Our target is Bowman-Birk type proteinase inhibitor A4, from the hyacinth, Hyacinthus orientalis. Here is its sequence: WPPVEGRPSCKRCGACTRMWPPEANRCVCDDIVPQCHEGCSKCEKVDTRSGKPLYQCQSFEYYNCAA

The site we care about runs mainly from R12 to D30, through short strands, loops and a little helix at P22 and E23. Farther along the chain, Q58, F60, A66 and A67 complete it.

Our binder is an antibody Fv, and we begin with these chains: VH: EVQLVESGGGLVQPGGSLRLSCAASGFTFSRFAMNWVRQAPGKGLEWVGEIKQEPDDYTTHYAESVKGRFTISRDDSKNSLYLQMNSLKTEDTAVYYCARLDQLIGKRSGYRTADDPWGQGTTVTVSS VL: DIVMTQTPLSLSVTPGQPASISCKSSQSLLYSNGKNLLNWVLQKPGQSPQRLIYEASNRDSGVPDRFSGSGSGTDFTLKISRVEAEDVGVYYCMQLVYLITFGQGTKLEIK

The predicted pose of the binder on its target:
């Protein structure tokens, strides 16, 4: 797995793998963002009422999940 | 509404085989590792095994008591979890639950009691 | 495997009185995000298990506030401030760090 330092942040981690050690876990990030991070392999547009395009990364990626 | 429904339990003789199914609904099944847990009559809960999501190549892990005899599989297109039980022993007699048992990492959107469901269970009786 | 040890295994309580259940793990359950990956599960008579507490101290939605979880690392406690008849059942602690394991269970009964 990539170093914990330099991983993209995720405020709300969704479903995660359960690996050992815990740093090997990948998660789906539930954050809705103006742009998916560059490491996101499945970035999908989400339907919001804001009028601005927003996205959610639907793939399992290595994140720093907020505590 | 998140639901898990087990089926396939029954009476079987020692040395026999049985296949359990679990139908999932109300959540994105493919995103979660899934688990089988059993409970022998009058006893506590015993984890049987897990199957990981696709990003972990559907890797399985088993309790030592069932390793080599039980096989967990899943079909994400059918939202279904399976337990193939071979070489059954009387000590395998139990109610079998499928369960998500999600690991919380960080903050999670909409986390609620229903986010970690257990099914109603299916009874396996192994008796000669 | 992470071994989970519960004490007591059986508890008989007069209604309105407090109850306390201890759970000890053979390894730390503290995850890299600072949270303890320990849940408390209740199985009421004739029912499937249901989660009460997640991450050691967070009550699930709909769980009465008389239930509280505490602890960190290897030592955890579930407390019921005032036991009611509906609290009867078997309480399990469980760890979710690696290869899920359960405590032996604590049967709560009303005197």
């Amino acid at each position: 797995w990539p170093p914990v330092e330099g991983r993209p942040s995720c405020k709300r981690c969704g479903a995660c793998t359960r690996m050992w050690p815990p740093e090997a876990n990948r998660c789906v990030c539930d954050d809705i963002v103006p742009q998916c991070h560059e490491g996101c392999s499945k970035c999908e547009k989400v339907d919001t009422r804001s009028g601005k395009p927003l996205y959610q990364c639907q793939s399992f990626e290595y994140y720093n999940c907020a505590a | 509404e998140v639901q898990l429904v087990e089926s396939g339990g029954g009476l079987v003789q020692p040395g026999g085989s049985l296949r359990l199914s679990c139908a999932a609904s109300g959540f994105t099944f493919s995103r979660f590792a899934m688990n089988w847990v059993r409970q022998a009559p009058g006893k506590g809960l015993e984890w049987v095994g897990e199957i990981k999501q696709e990003p972990d190549d559907y890797t399985t892990h088993y309790a030592e008591s069932v390793k080599g005899r039980f096989t967990i599989s899943r079909d994400d297109s059918k939202n279904s979890l399976y337990l193939q039980m071979n070489s059954l022993k009387t000590e395998d007699t139990a109610v079998y639950y499928c369960a998500r048992l999600d690991q919380l990492i960080g903050k999670r959107s909409g986390y609620r009691t229903a986010d970690d469901p257990w099914g109603q269970g299916t009874t396996v009786t192994v008796s000669s | 495997d992470i071994v989970m040890t519960q004490t007591p295994l059986s508890l008989s309580v007069t209604p309105g009185q407090p109850a306390s259940i201890s759970c000890k793990s053979s390894q730390s359950l503290l995850y890299s995000n600072g949270k303890n990956l320990l849940n408390w599960v209740l199985q009421k008579p004739g029912q499937s298990p249901q989660r009460l507490i997640y991450e050691a101290s967070n009550r699930d939605s709909g769980v009465p506030d008389r239930f509280s979880g505490s602890g960190s690392g290897t030592d955890f406690t579930l407390k019921i401030s005032r036991v009611e008849a509906e609290d009867v059942g078997v309480y399990y602690c469980m760890q979710l760090v690696y290869l899920i394991t359960f405590g032996q269970g604590t049967k709560l009964e009303i005197k």

Binder residues carry H: for the heavy chain or L: for the light, and target residues have no prefix. Numbering is sequential along each chain and follows no antibody scheme. Every structure and binding effect here comes from prediction, and none from measurement. A script picks the substitutions, and each mutant is ranked against the incumbent, the best design so far. At first that is the starting design, which cannot be placed on the target with confidence.

We begin with H:Q103→N, in CDR-H3. Honestly, in the prediction this mutant looks like a wash. Asparagine keeps the amide and shortens its reach by one carbon. Neither version settles into a reliable pose, so we have no contacts to interpret, and the glutamine stays.

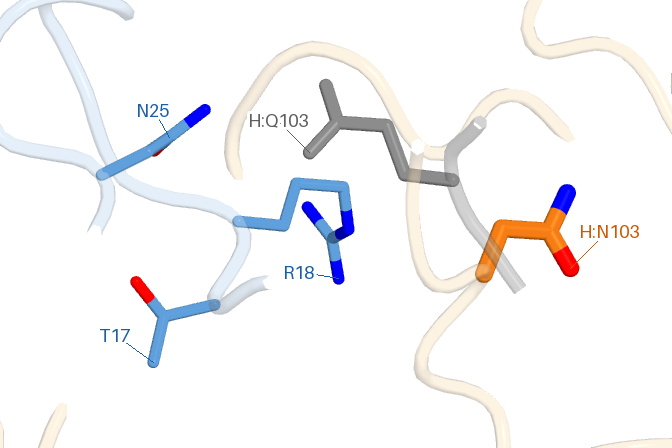
H:Q103→N is shown with target T17, R18 and N25, with the old side chain in gray, the new one in orange and the target residues in blue. Only one of the repeated predictions is pictured each time, with dashes for its possible hydrogen bonds; some don't hold up in repeat predictions, and the text doesn't count them.

As a result of L:N33→I, in CDR-L1, predicted affinity is neither gained nor lost. A small polar side chain becomes a branched, greasy one, but the placement on the target remains uncertain. We keep the asparagine.

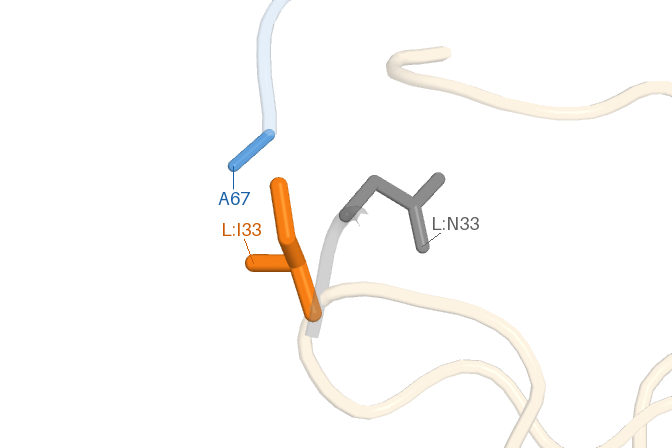
L:N33→I is shown with target A67.

With H:R31→L in place in CDR-H1, predicted binding falls. Leucine gives up arginine's charge, reach and hydrogen bonding. Any of those might matter, but without a trustworthy pose we cannot say which. The starting design remains the incumbent.

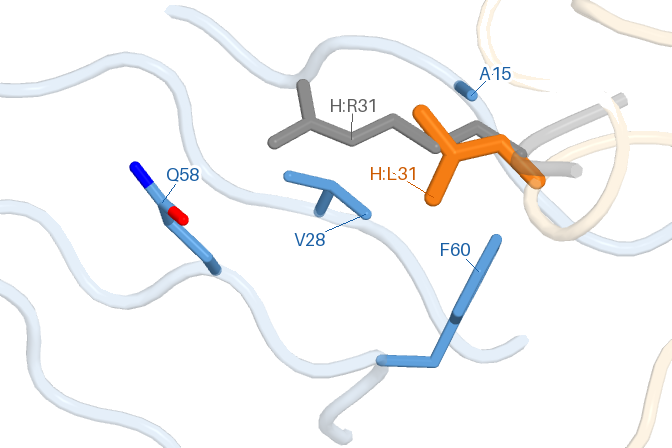
H:R31→L is shown with target A15, V28, Q58 and F60.

Given H:G106→L, in CDR-H3, we would expect binding that is probably diminished. Glycine allows backbone shapes that leucine resists, so the loop may need that freedom, or may lack room for a side chain. With both poses unresolved, that is only a guess, and we keep the glycine.

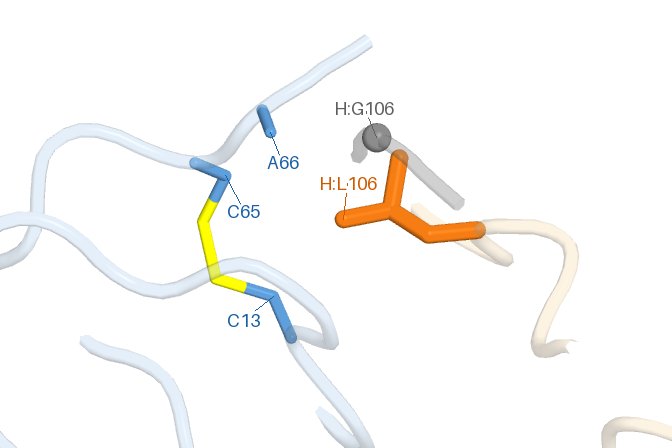
H:G106→L is shown with target C13, C65 and A66, with the old binder laid onto the new pose.

Next we assess L:Y98→P, in CDR-L3, and this mutant is predicted to bind far more strongly than the incumbent. We now have a confident pose, in which the backbone of L:P98 makes a hydrogen bond to target R18. Proline restricts the backbone, so it plausibly holds the loop in a shape that offers a carbonyl to the arginine. Removing the bulky tyrosine may help too. This mutant becomes the incumbent.

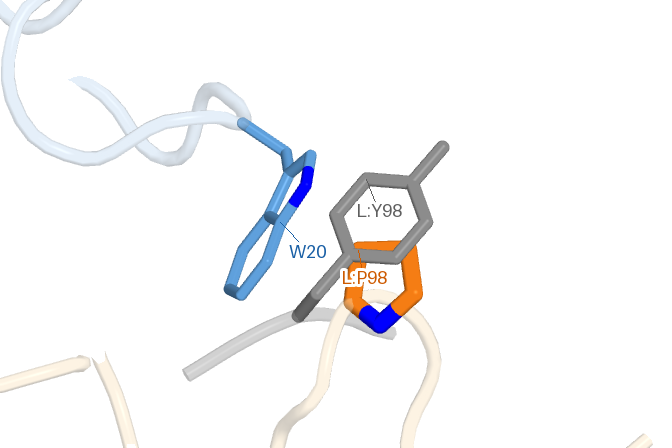
L:Y98→P is shown with target W20.

Back in CDR-H3, we have H:Y111→E. Honestly, this one looks like a step backward in predicted binding. The tyrosine has no consistent contact with the target, while the glutamate just grazes G14 and D30. The pose shifts: H:D102 comes against R18, and H:L104 and H:R108 against W1, but H:E50 loses its salt bridge to R18 and L:V97 leaves W20. Perhaps a negative charge is unwelcome near D30, or perhaps the ring supports its own loop. The tyrosine stays.

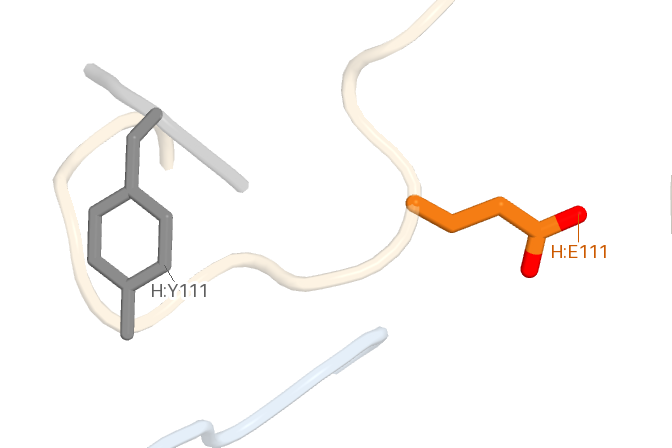
H:Y111→E is shown with the old binder laid onto the new pose, and no target residue near enough to draw.

As a result of L:Y31→F, in CDR-L1, computed affinity is lost relative to the incumbent. Only a hydroxyl is removed, and either ring rests on W20 and P22. Yet the binder moves, drawing H:D56 off T17 and M19, while H:D102 and H:I105 meet R18 and H:K107 meets W1. The hydroxyl may help set the pose, though the ring's own contacts don't show how. We keep L:Y31.

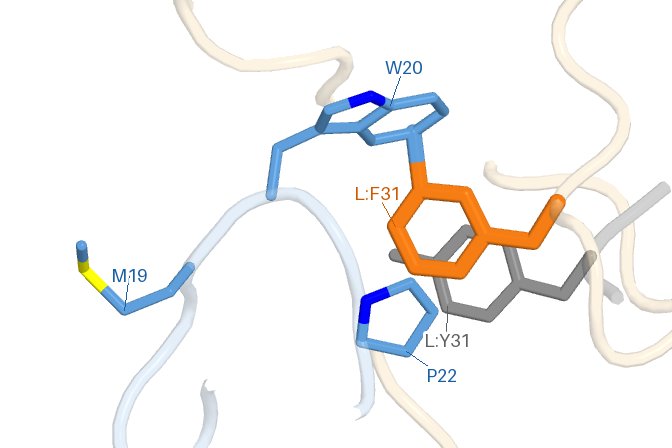
L:Y31→F is shown with target M19, W20 and P22.

With L:L37→Y in place in the same loop, modelled binding rises sharply. The leucine makes no lasting contact, whereas the tyrosine lies against W20 and P22. Aromatic rings pack well with both tryptophan and proline, so the longer, flatter side chain probably covers a surface that leucine misses. Elsewhere, H:Q53 gains contact with T17, and H:I105 with C27 and C65. We carry L:Y37 forward alongside L:P98.

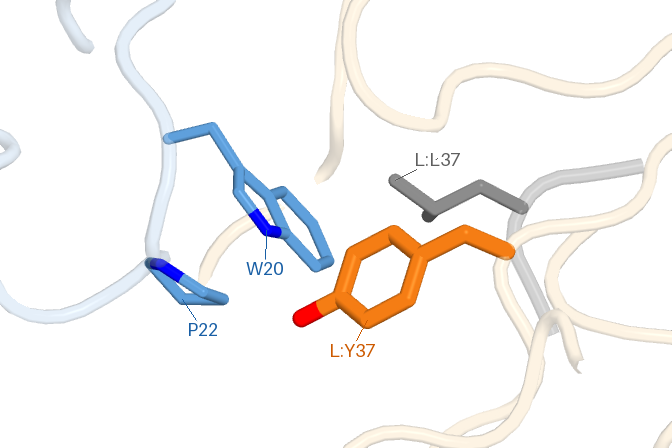
L:L37→Y is shown with target W20 and P22.

Given H:D56→N, in CDR-H2, we would expect slightly improved binding. Both side chains sit against T17 and M19, but the neutral amide gives up the aspartate's salt bridge to R26. Why would that help? The contacts alone don't say. Possibly, stripping water from a charge beside threonine and methionine costs more than the salt bridge repays. H:N56 joins the incumbent.

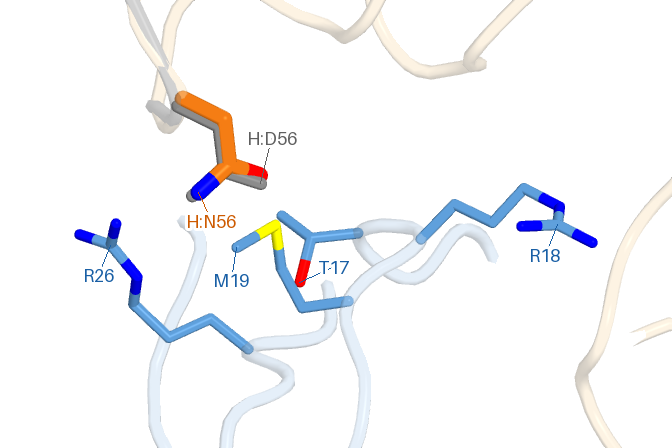
H:D56→N is shown with target T17, R18, M19 and R26.

When we assess L:I100→N, in CDR-L3, the mutant is predicted to bind about as strongly as the incumbent. Packing against R18 is replaced by a hydrogen bond to it, while the backbone of L:P98 loses its own bond to that arginine. Meanwhile H:P55 picks up T17, and H:Q103 touches W20 and hydrogen bonds to N25. The gains and losses seem to cancel, and the isoleucine stays.

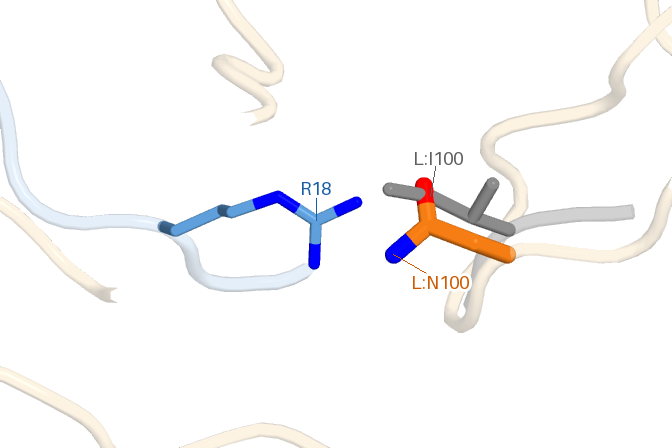
L:I100→N is shown with target R18.

Now take H:Q103→T, in CDR-H3. Honestly, the prediction makes this look like a step backward. In the incumbent, the glutamine lies along R18 and hydrogen bonds to the backbone of M19. Threonine loses that bond and only brushes R18. H:L104 gains contact with C16, and H:R108 and H:S109 bond to the backbones of A66 and K11 respectively, apparently without making up the difference. Glutamine's reach seems to matter in this pose; the shorter asparagine made no difference earlier, but that was in a design with no settled pose. We keep H:Q103.

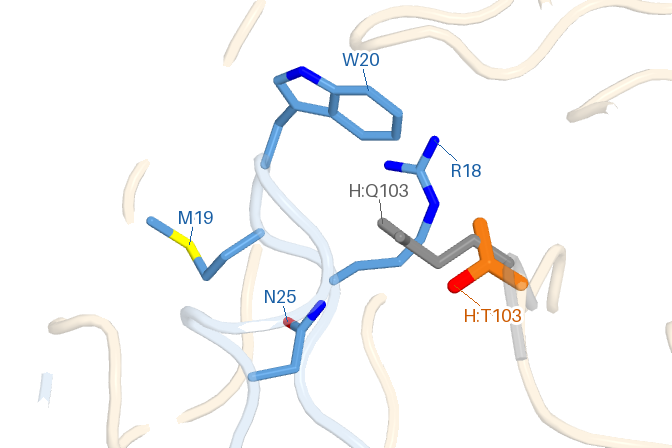
H:Q103→T is shown with target R18, M19, W20 and N25.

As a result of L:Y31→F, this time on the current incumbent, predicted affinity again drops. Both rings cover W20, P21, P22 and E23, but here the tyrosine also hydrogen bonds to E23, which the phenylalanine ring cannot do. That bond is a likely part of the cost, though the earlier loss came with no such bond to break. New hydrogen bonds from H:Q103 to N25 and H:S109 to D30, and packing of H:L104 against C16, do not rescue the mutant, so the incumbent holds.

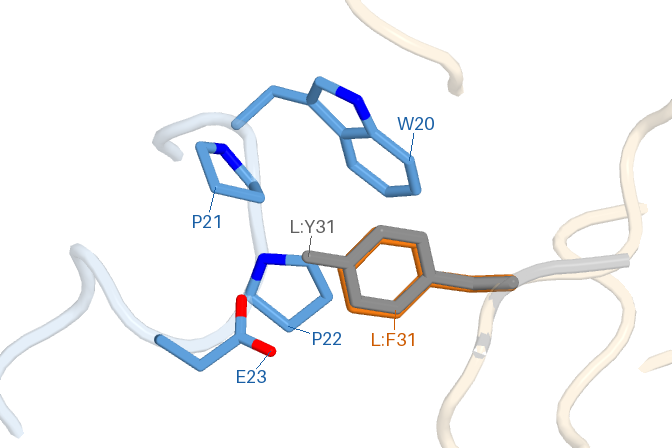
L:Y31→F is shown with target W20, P21, P22 and E23.

With H:P55→Y in place in CDR-H2, computed binding falls steeply. The proline rests on F60, and its backbone hydrogen bonds to R26. The tyrosine still touches F60 and bonds to R26, and adds packing against T17 and R26. But the whole pose moves: H:A33 comes off R18, H:Q53 off T17 and H:N56 off M19. In exchange, H:K52 bonds to the backbone of T17 and H:R108 engages K11. Proline probably shapes this loop to fit, and a large ring may pry it away. We keep the proline.

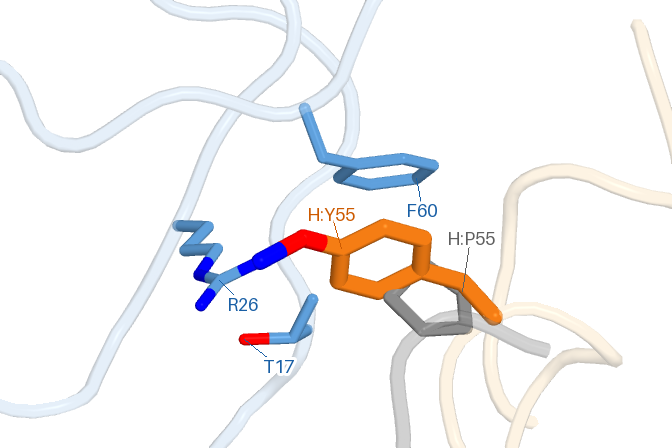
H:P55→Y is shown with target T17, R26 and F60.

Given L:Y37→F, in CDR-L1, we would expect diminished binding. Both rings lie against W20 and P22, and the tyrosine shows no hydrogen bond to the target, so the contacts leave this unexplained. Its hydroxyl might orient the ring or support the loop. With leucine and phenylalanine each ranking below it, the tyrosine stays.

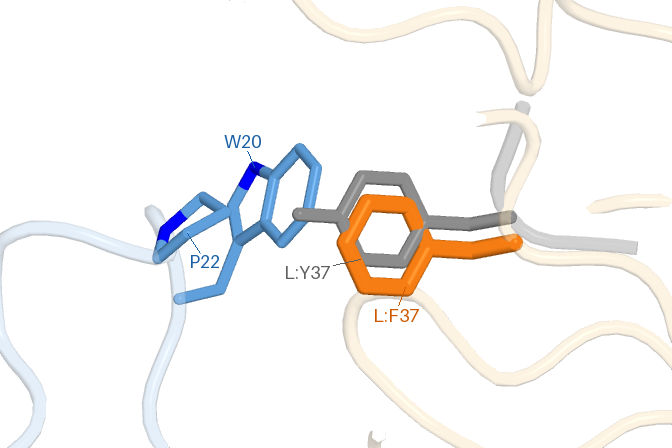
L:Y37→F is shown with target W20 and P22.

The best design of the series therefore carries L:Y98→P, L:L37→Y and H:D56→N. It has a confidently modelled interface and is predicted to bind far better than the start. Here are its chains: VH: EVQLVESGGGLVQPGGSLRLSCAASGFTFSRFAMNWVRQAPGKGLEWVGEIKQEPNDYTTHYAESVKGRFTISRDDSKNSLYLQMNSLKTEDTAVYYCARLDQLIGKRSGYRTADDPWGQGTTVTVSS VL: DIVMTQTPLSLSVTPGQPASISCKSSQSLLYSNGKNYLNWVLQKPGQSPQRLIYEASNRDSGVPDRFSGSGSGTDFTLKISRVEAEDVGVYYCMQLVPLITFGQGTKLEIK

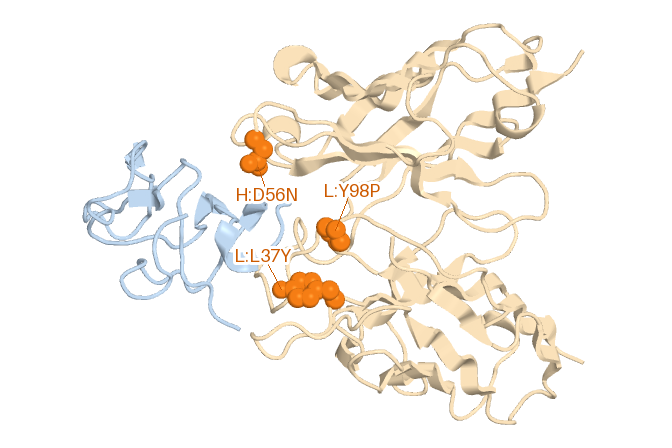
The whole final complex is shown with the target in pale blue, the binder in pale orange and the side chains that differ from the start as orange spheres.

So what does this target want from a binder? The predictions favor surrounding R18, with an acid at H:E50 for the salt bridge, packing from H:A33, H:Q103 and L:I100, and backbone hydrogen bonds from L:L96 and L:P98. They much prefer proline to tyrosine at L:98, and prefer the long amide of glutamine to threonine at H:103, while L:100 accepts isoleucine or asparagine.

Over W20 and P22, they favor tyrosines at L:31 and L:37, hydroxyls included. Toward T17, M19, R26 and F60, they favor proline at H:55 and, slightly, a neutral amide at H:56. They also favor arginine over leucine at H:31, where it lies across A15, V28 and F60 and hydrogen bonds to Q58.

The things to avoid, by these predictions, are a bulky ring at H:55, an acid at H:111, phenylalanine at L:31 or L:37, and probably leucine at H:106. Be wary, too, of new contacts that come at the price of the existing hold on T17 through W20.